# Designing a minibinder against a DUF1826 protein

The target is a DUF1826 domain-containing protein from Rhizorhabdus.

Target sequence, possibly a single domain: MAPVLSIAPAALSPPVARGSSEAVLSTITDQDVQLALWQRPRPFALAPLDRLDPASIADIDVEIAVAALCDGVARAIDDAGPGYAPVRTALIAEVAARATGFAALFPAPCLRLRLEVVQTNACWKFHMDYVRARLIATLSGRGTEWCLADRTDPIERMTAGEVAIFKGHMLVDEPRILHRSPPIDGSGETRLLLAIDPVTPDRHQIA

Starting binder: MIRFAFYREDDPSQPDADRDLEPGDLVEALFPDDRTGFTVIPRLRVLKVVPGRYYQLYGDGKVYVVPLRYVRRA

Predicted complex (target, then binder):
Amino acid sequence: MAPVLSIAPAALSPPVARGSSEAVLSTITDQDVQLALWQRPRPFALAPLDRLDPASIADIDVEIAVAALCDGVARAIDDAGPGYAPVRTALIAEVAARATGFAALFPAPCLRLRLEVVQTNACWKFHMDYVRARLIATLSGRGTEWCLADRTDPIERMTAGEVAIFKGHMLVDEPRILHRSPPIDGSGETRLLLAIDPVTPDRHQIA
Amino acid sequence: MIRFAFYREDDPSQPDADRDLEPGDLVEALFPDDRTGFTVIPRLRVLKVVPGRYYQLYGDGKVYVVPLRYVRRA
Repeated sequence: MAPVLSIAPAALSPPVARGSSEAVLSTITDQDVQLALWQRPRPFALAPLDRLDPASIADIDVEIAVAALCDGVARAIDDAGPGYAPVRTALIAEVAARATGFAALFPAPCLRLRLEVVQTNACWKFHMDYVRARLIATLSGRGTEWCLADRTDPIERMTAGEVAIFKGHMLVDEPRILHRSPPIDGSGETRLLLAIDPVTPDRHQIA
Repeated sequence: MIRFAFYREDDPSQPDADRDLEPGDLVEALFPDDRTGFTVIPRLRVLKVVPGRYYQLYGDGKVYVVPLRYVRRA
């Protein structure tokens, strides 16, 4: 049976693309890529987020029309409370840039934008999200962890400021990359998590 | 004890908990946990059965990859 000998090239495609350029994020559109990871230092202007008082802001979880991303991001940050004031301009610029790039890769009329203060292990089990794709960045604190689905070792960890796009189960039948929030319960740590999803056009079919 | 979101090599001394699970079935994932004895994820639906290997289970917007022996009918 000669066909068995020709399987190896297809099995060698890595499910993760990583690089130091923003351009790496566009590799997420390749069929074999389930994680695109932009490895960069956090923009310096965001460093004051490490001193953010969680009580001074509300979590953000909003839908924003792609046609109005910059204004929508600015409004969401302003509505969250005064705690973002020291980094307002830099935070709006960063979030709007990530949302704009993401919308170009996953077209939709709206995005769901979340910016959340996390102090617990809310998503501590490795999973894949039931979406088309999700952009994830930790803007302050311990980064999101990920692994290959077929083994526990190594567990990889993103650093603050790095940007990932994870494909979700709407596009992936067999998960090869899984992720979780780091297990920080009881540590006293606080994380600031950015998550961006495309909003599906038919909300009545979501179970 | 390692908590899994993915399959690992099966222990041949551990039979499957329920061999007739089908997509749509209501289940729970039961993980051994050194600190508490078990960690349970309740109220999951079977999304896909990968025979001899694992289930894909769905709940709360998430898909978990869970070895056969850690899943039981709810």

All structures and effects here are computed from models of the interface, not measured.

## Variant 1

Problem: In the starting binder, our first reference, L47 rests against target H169, K48 forms a salt bridge with target D173, and Q56 hydrogen-bonds to target H169 and the D173 backbone. What does L47H/K48Y/Q56S do?

Solution: The calculation strongly disfavors it and finds no reliable binding position. Tyrosine lacks lysine's charge, and serine is probably too short for glutamine's hydrogen bonds, though no single change can be blamed.

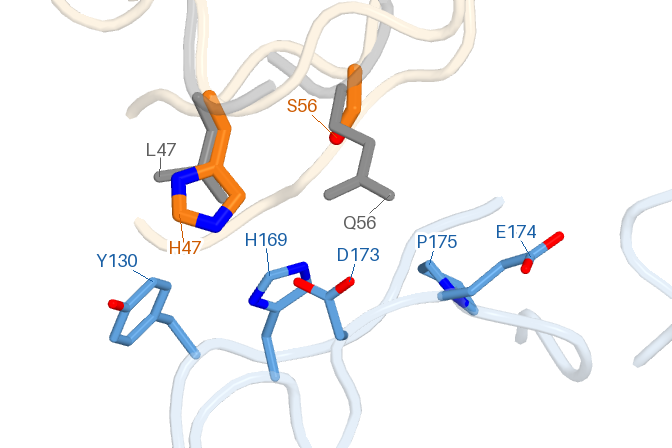
Q56S and L47H laid onto the reference pose near target H169 and D173, with old side chains gray, new ones orange and target residues blue. These views use one predicted model apiece and draw its polar contacts as dashes; the text goes by what most predictions agree on, which may be fewer bonds.

## Variant 2

Problem: Binder R3 has no steady partner, while Y64 lies against target H127. How does R3L/Y64F fare?

Solution: It is expected to help and becomes the reference. L3 also lacks a steady partner, while F64 touches target K125 as well as H127. Losing the hydroxyl may let the ring settle differently, but neither change is tested alone.

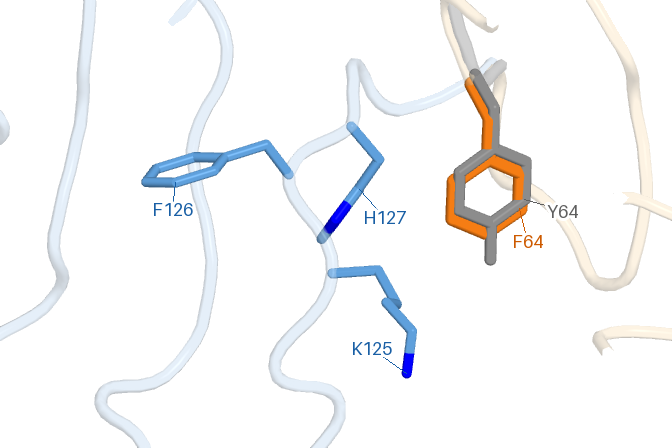
Y64F beside target K125, F126 and H127.

## Variant 3

Problem: Binder K48 and R53 form salt bridges with target D173 and E174, and Q56 hydrogen-bonds to target H169 and D173. What follows from K48N/R53Y/Q56F?

Solution: These changes are expected to hurt badly, and the binder's placement becomes uncertain. They remove positive charges facing an acidic loop along with a hydrogen-bonding amide, plausibly dismantling a polar anchor.

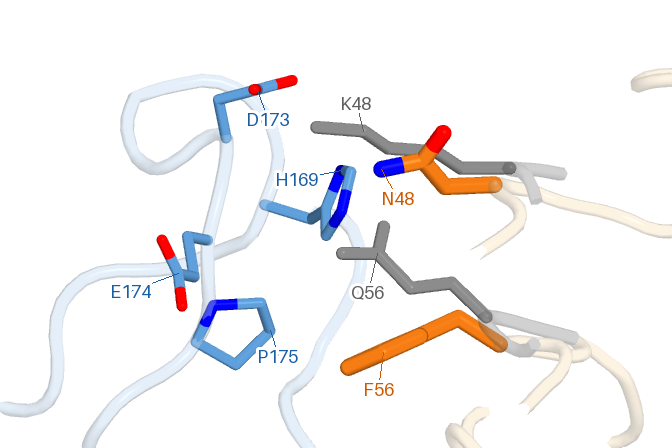
Q56F and K48N laid onto the reference pose near target H169, D173 and E174.

## Variant 4

Problem: Binder Q56 bonds to target H169 and D173, K62 touches target H127, and F64 meets target K125 and H127. What about Q56F/K62V/F64Y?

Solution: The variant is heavily disfavored, with no dependable model of the complex. Phenylalanine cannot supply glutamine's hydrogen bonds, and valine may fall short of target H127.

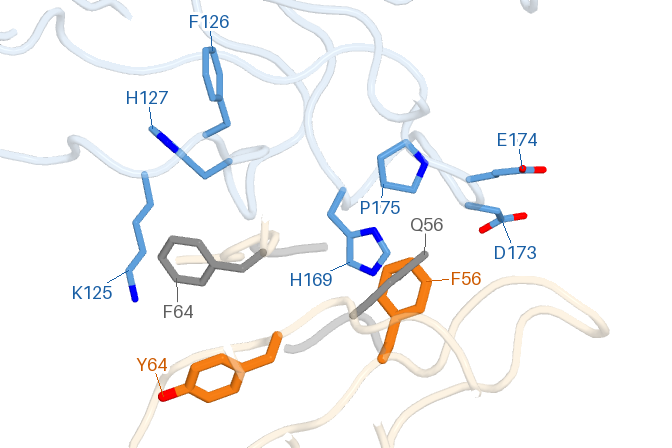
Q56F and F64Y with target K125, H127, H169 and D173.

## Variant 5

Problem: Binder Y54 grazes target E174, and K62 leans on target H127. How does Y54I/K62M compare?

Solution: A large loss is predicted, and no clear binding mode emerges. Methionine roughly keeps lysine's length, so the charge may matter; alternatively, the Y54 ring may support the binder's own sheet.

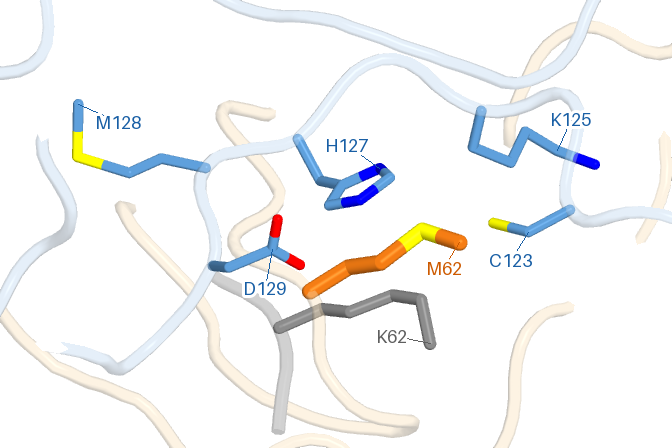
K62M laid onto the reference pose near target C123, H127 and D129.

## Variant 6

Problem: Binder I41 only brushes target K125, while Q56 hydrogen-bonds to target H169 and D173. What is expected of I41L/Q56R?

Solution: It is expected to hurt greatly, leaving the contacts unresolved. Arginine can donate hydrogen bonds, but is longer and charged. Serine, phenylalanine and arginine all appear in disfavored variants, suggesting that this site suits glutamine's particular reach and polarity.

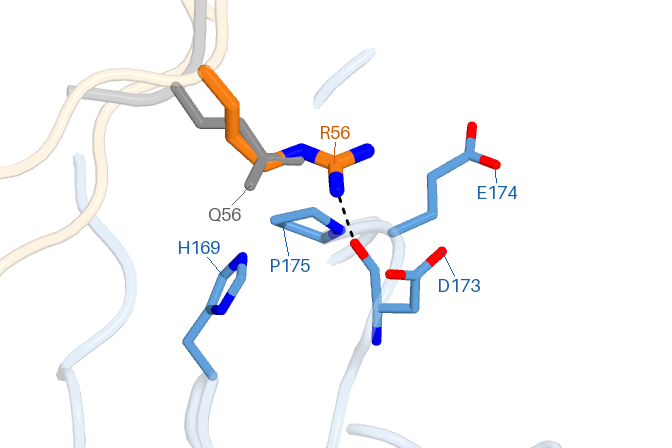
Q56R near target H169, D173, E174 and P175.

## Variant 7

Problem: Binder loop residues L3, F6 and Q14 make no lasting contact with the target. What does L3R/F6E/Q14F do?

Solution: The calculation favors it, making it the reference. The restored R3 meets target T152, E6 lies against target F126, and the unchanged A5 now reaches target C147. F14 finds no steady partner. The gain plausibly comes from engaging the binder's N-terminal loop, though the changes cannot be credited separately.

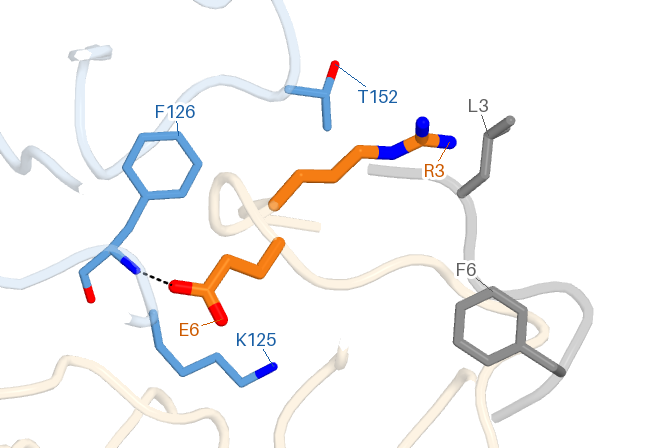
F6E and L3R near target K125, F126 and T152, with the old binder laid onto the new pose.

## Variant 8

Problem: Binder F31, D34 and L47 touch target K125, P183 and H169, respectively. How does F31E/D34I/L47T fare?

Solution: It is strongly disfavored, and the binder cannot be placed with confidence. Glutamate and threonine offer less nonpolar surface than the residues they replace, which may loosen packing against the target's lysine chain and histidine ring.

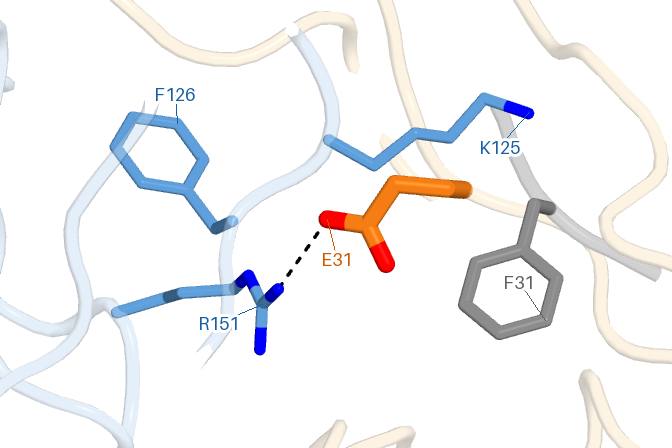
F31E beside target K125, F126 and R151.

## Variant 9

Problem: Binder E6 rests on target F126, D33 skims target K125, and D60 has no regular partner. What comes of E6D/D33R/D60E?

Solution: The calculation is sharply against it and yields no trustworthy arrangement. Aspartate shortens the reach of position 6, while arginine at 33 could repel target K125.

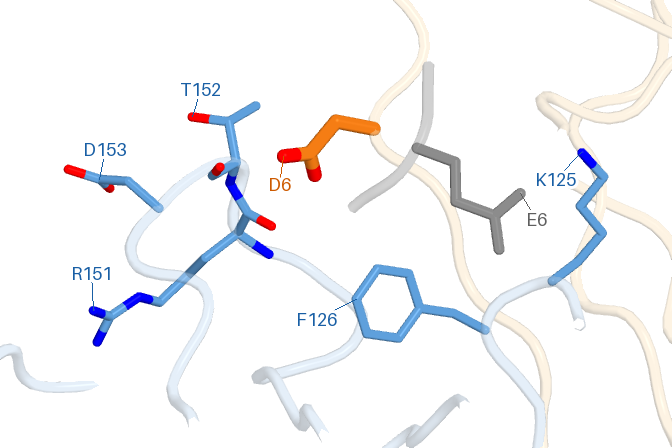
E6D laid onto the reference pose near target K125, F126 and R151.

## Variant 10

Problem: Binder R3 contacts target T152, E6 contacts target F126, and R35 just reaches target N121. What about R3Y/E6D/R35T?

Solution: This is expected to hurt severely, with the binding geometry left uncertain. The recurrence of E6D casts suspicion on the shorter side chain, but losing the arginines could matter as much.

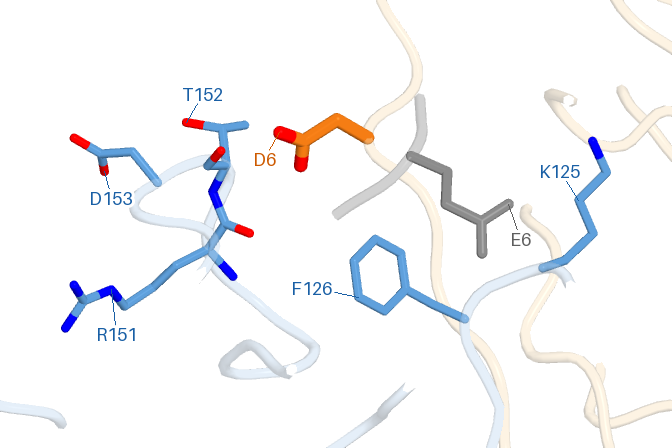
E6D overlaid on the reference pose beside target F126, T152 and D153.

## Variant 11

Problem: Binder E6 and D34 sit against target F126 and P183, and D33 lightly touches target K125. How does E6I/D33N/D34Q compare?

Solution: It is heavily disfavored and gives no convincing complex. Every change removes a negative charge, perhaps weakening attraction to the surface bearing target K125 and R180.

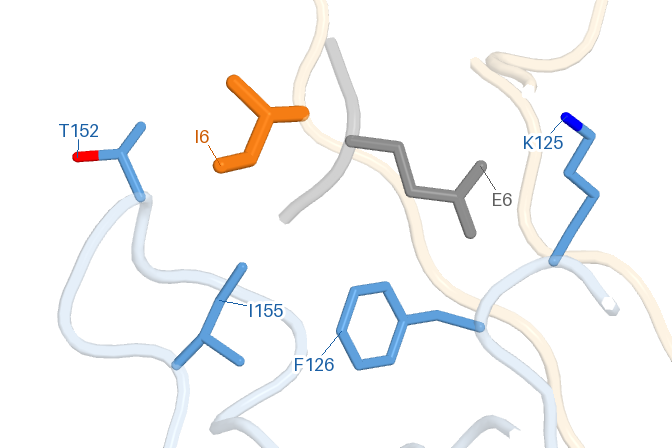
E6I laid onto the reference pose near target K125, F126 and I155.

## Variant 12

Problem: V40 and P42, on the binder's second strand, lack steady target contacts, while F64 touches target K125 and H127. What does V40E/P42D/F64Y do?

Solution: It is expected to help and is carried forward as the reference. E40 and D42 both form salt bridges with target K125. Binder E40, F31 and D33 gain contact with target W124, and R35 with target P183, although P32 loses a backbone hydrogen bond to target K125. Y64 keeps the same partners, so pairing acids with the lysine is the likelier source of the gain.

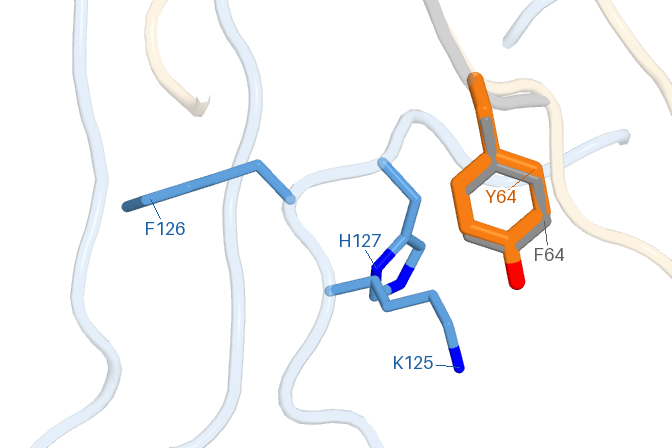
F64Y beside target K125, F126 and H127.

## Variant 13

Problem: Binder I2 touches target D150, A5 nestles against target C147 and pairs backbones with target A149, and K62 meets target C123 and H127. What follows from I2V/A5R/K62V?

Solution: The calculation strongly disfavors it, without settling on a placement. Arginine may be too bulky where alanine lets the backbones meet, and K62V again removes a long, charged side chain.

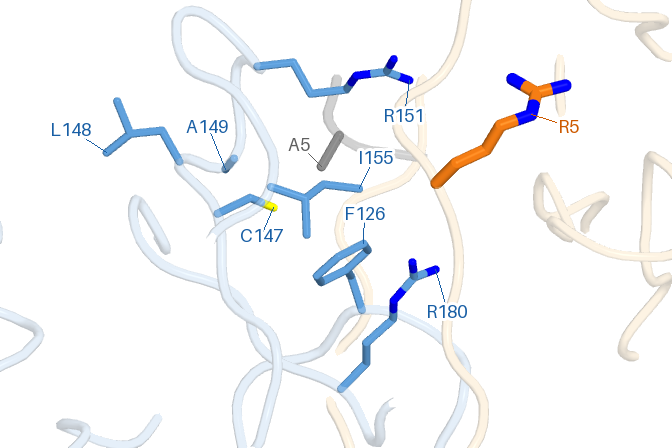
A5R laid onto the reference pose near target C147, A149 and R180.

## Variant 14

Problem: Binder E6 touches target F126 and hydrogen-bonds to its backbone, while Y58 lies against target Y130. How does E6R/Y58N fare?

Solution: It is predicted to be about neutral, so the reference stays. R6 loses the hydrogen bond and nears the like charge of target R180, but touches target F126 and I155. N58 still meets target Y130. Added packing may offset the costs, and position 6 apparently need not be acidic.

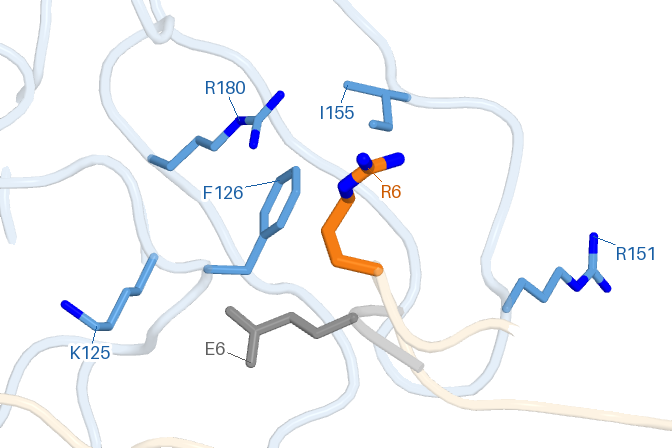
E6R among target F126, I155 and R180.

## Variant 15

Problem: Binder F4 grazes target A149, D150 and R151, D33 rests on target W124, and Y54 brushes target E174. What is expected of F4W/D33N/Y54E?

Solution: It is expected to hurt substantially, and its contacts cannot be reliably assigned. Tryptophan may crowd the target loop, while glutamate at 54 sacrifices a ring and could repel target E174.

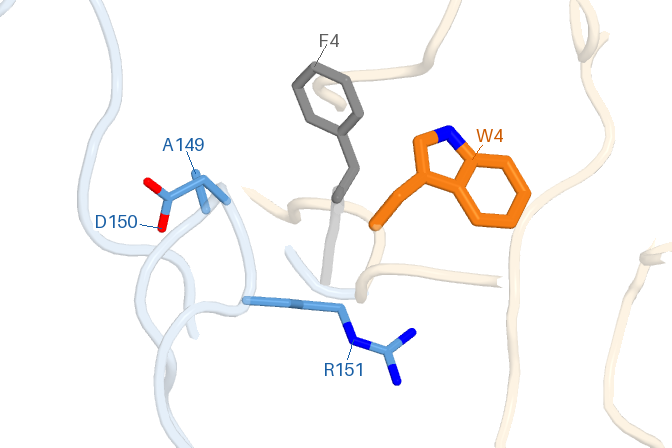
F4W laid onto the reference pose near target A149, D150 and R151.

## Variant 16

Problem: Binder D34 forms a salt bridge with target R180, and loop residue G61 pairs backbones with target Y130. What does D34S/G61T do?

Solution: The calculation disfavors it. S34 has no steady partner, while T61 keeps the backbone bond. Binder F4 gains contact with target A149, but A5 loses its hydrogen bond there. The missing salt bridge is a likely cause, though threonine may also strain the loop.

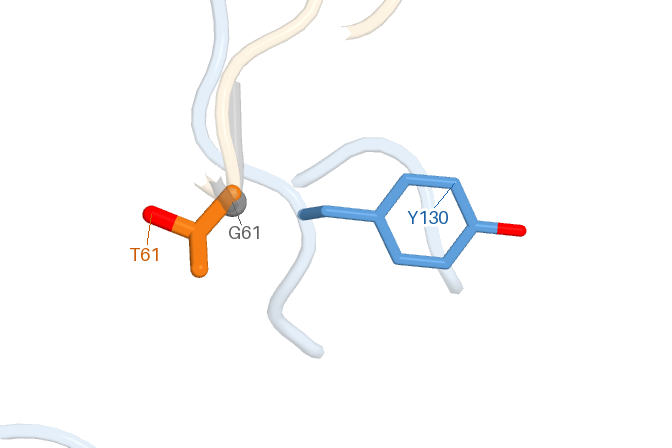
G61T beside target Y130.

## Variant 17

Problem: Binder E6 bonds to the backbone of target F126, R53 pairs with target E174, and K62 touches target C123 and H127. How does E6Q/R53V/K62L compare?

Solution: It is strongly disfavored, with no credible docked structure. Since position 6 can tolerate losing its acid, removing the R53 salt bridge or K62 seems the likelier cause.

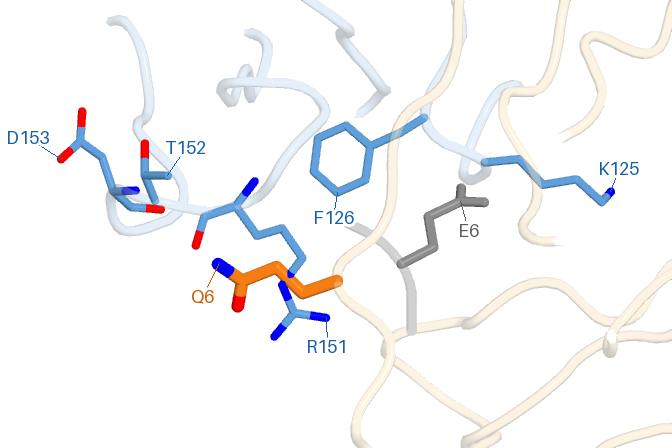
E6Q laid onto the reference pose near target K125, F126 and R151.

## What this target wants

The best design is variant 12, strongly favored over the start and modelled with a confident interface. It carries F6E/Q14F/V40E/P42D; both changes from variant 2 have reverted.

Final binder: MIRFAEYREDDPSFPDADRDLEPGDLVEALFPDDRTGFTEIDRLRVLKVVPGRYYQLYGDGKVYVVPLRYVRRA

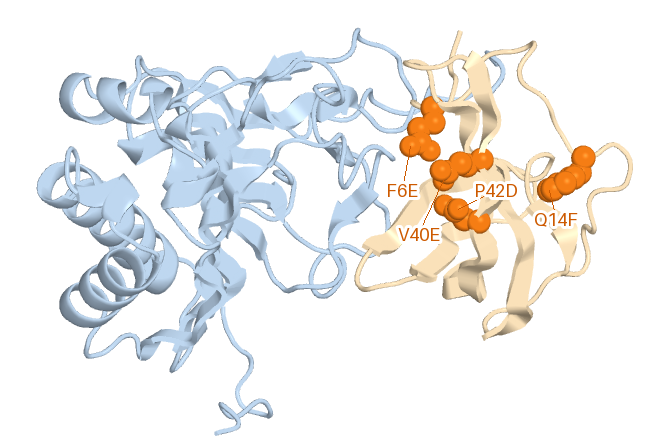
The final complex, with the target pale blue, the binder pale orange and side chains that differ from the start as orange spheres.

The predictions favor backbone pairing of binder G61 and V63 with target Y130 and M128. Around it, nonpolar L47, V63 and V65 cover target Y130, H169, P175 and L178, while long, charged K62 and either phenylalanine or tyrosine at 64 meet target H127. Small A5 fits against target C147 and A149.

They also favor matched polar groups: acids at binder 40 and 42 for target K125, an acid at 34 for target R180, bases at 48 and 53 for target D173 and E174, and glutamine at 56 for target H169 and D173. Aromatic F31 covers target W124 and K125.

Binder positions 6 and 58 allow some latitude. The predictions argue against replacing Q56, K62, L47, Y54 or D34, removing the matched charges, or adding bulk at 4 and 5, though each of these lessons rests on changes made in combination.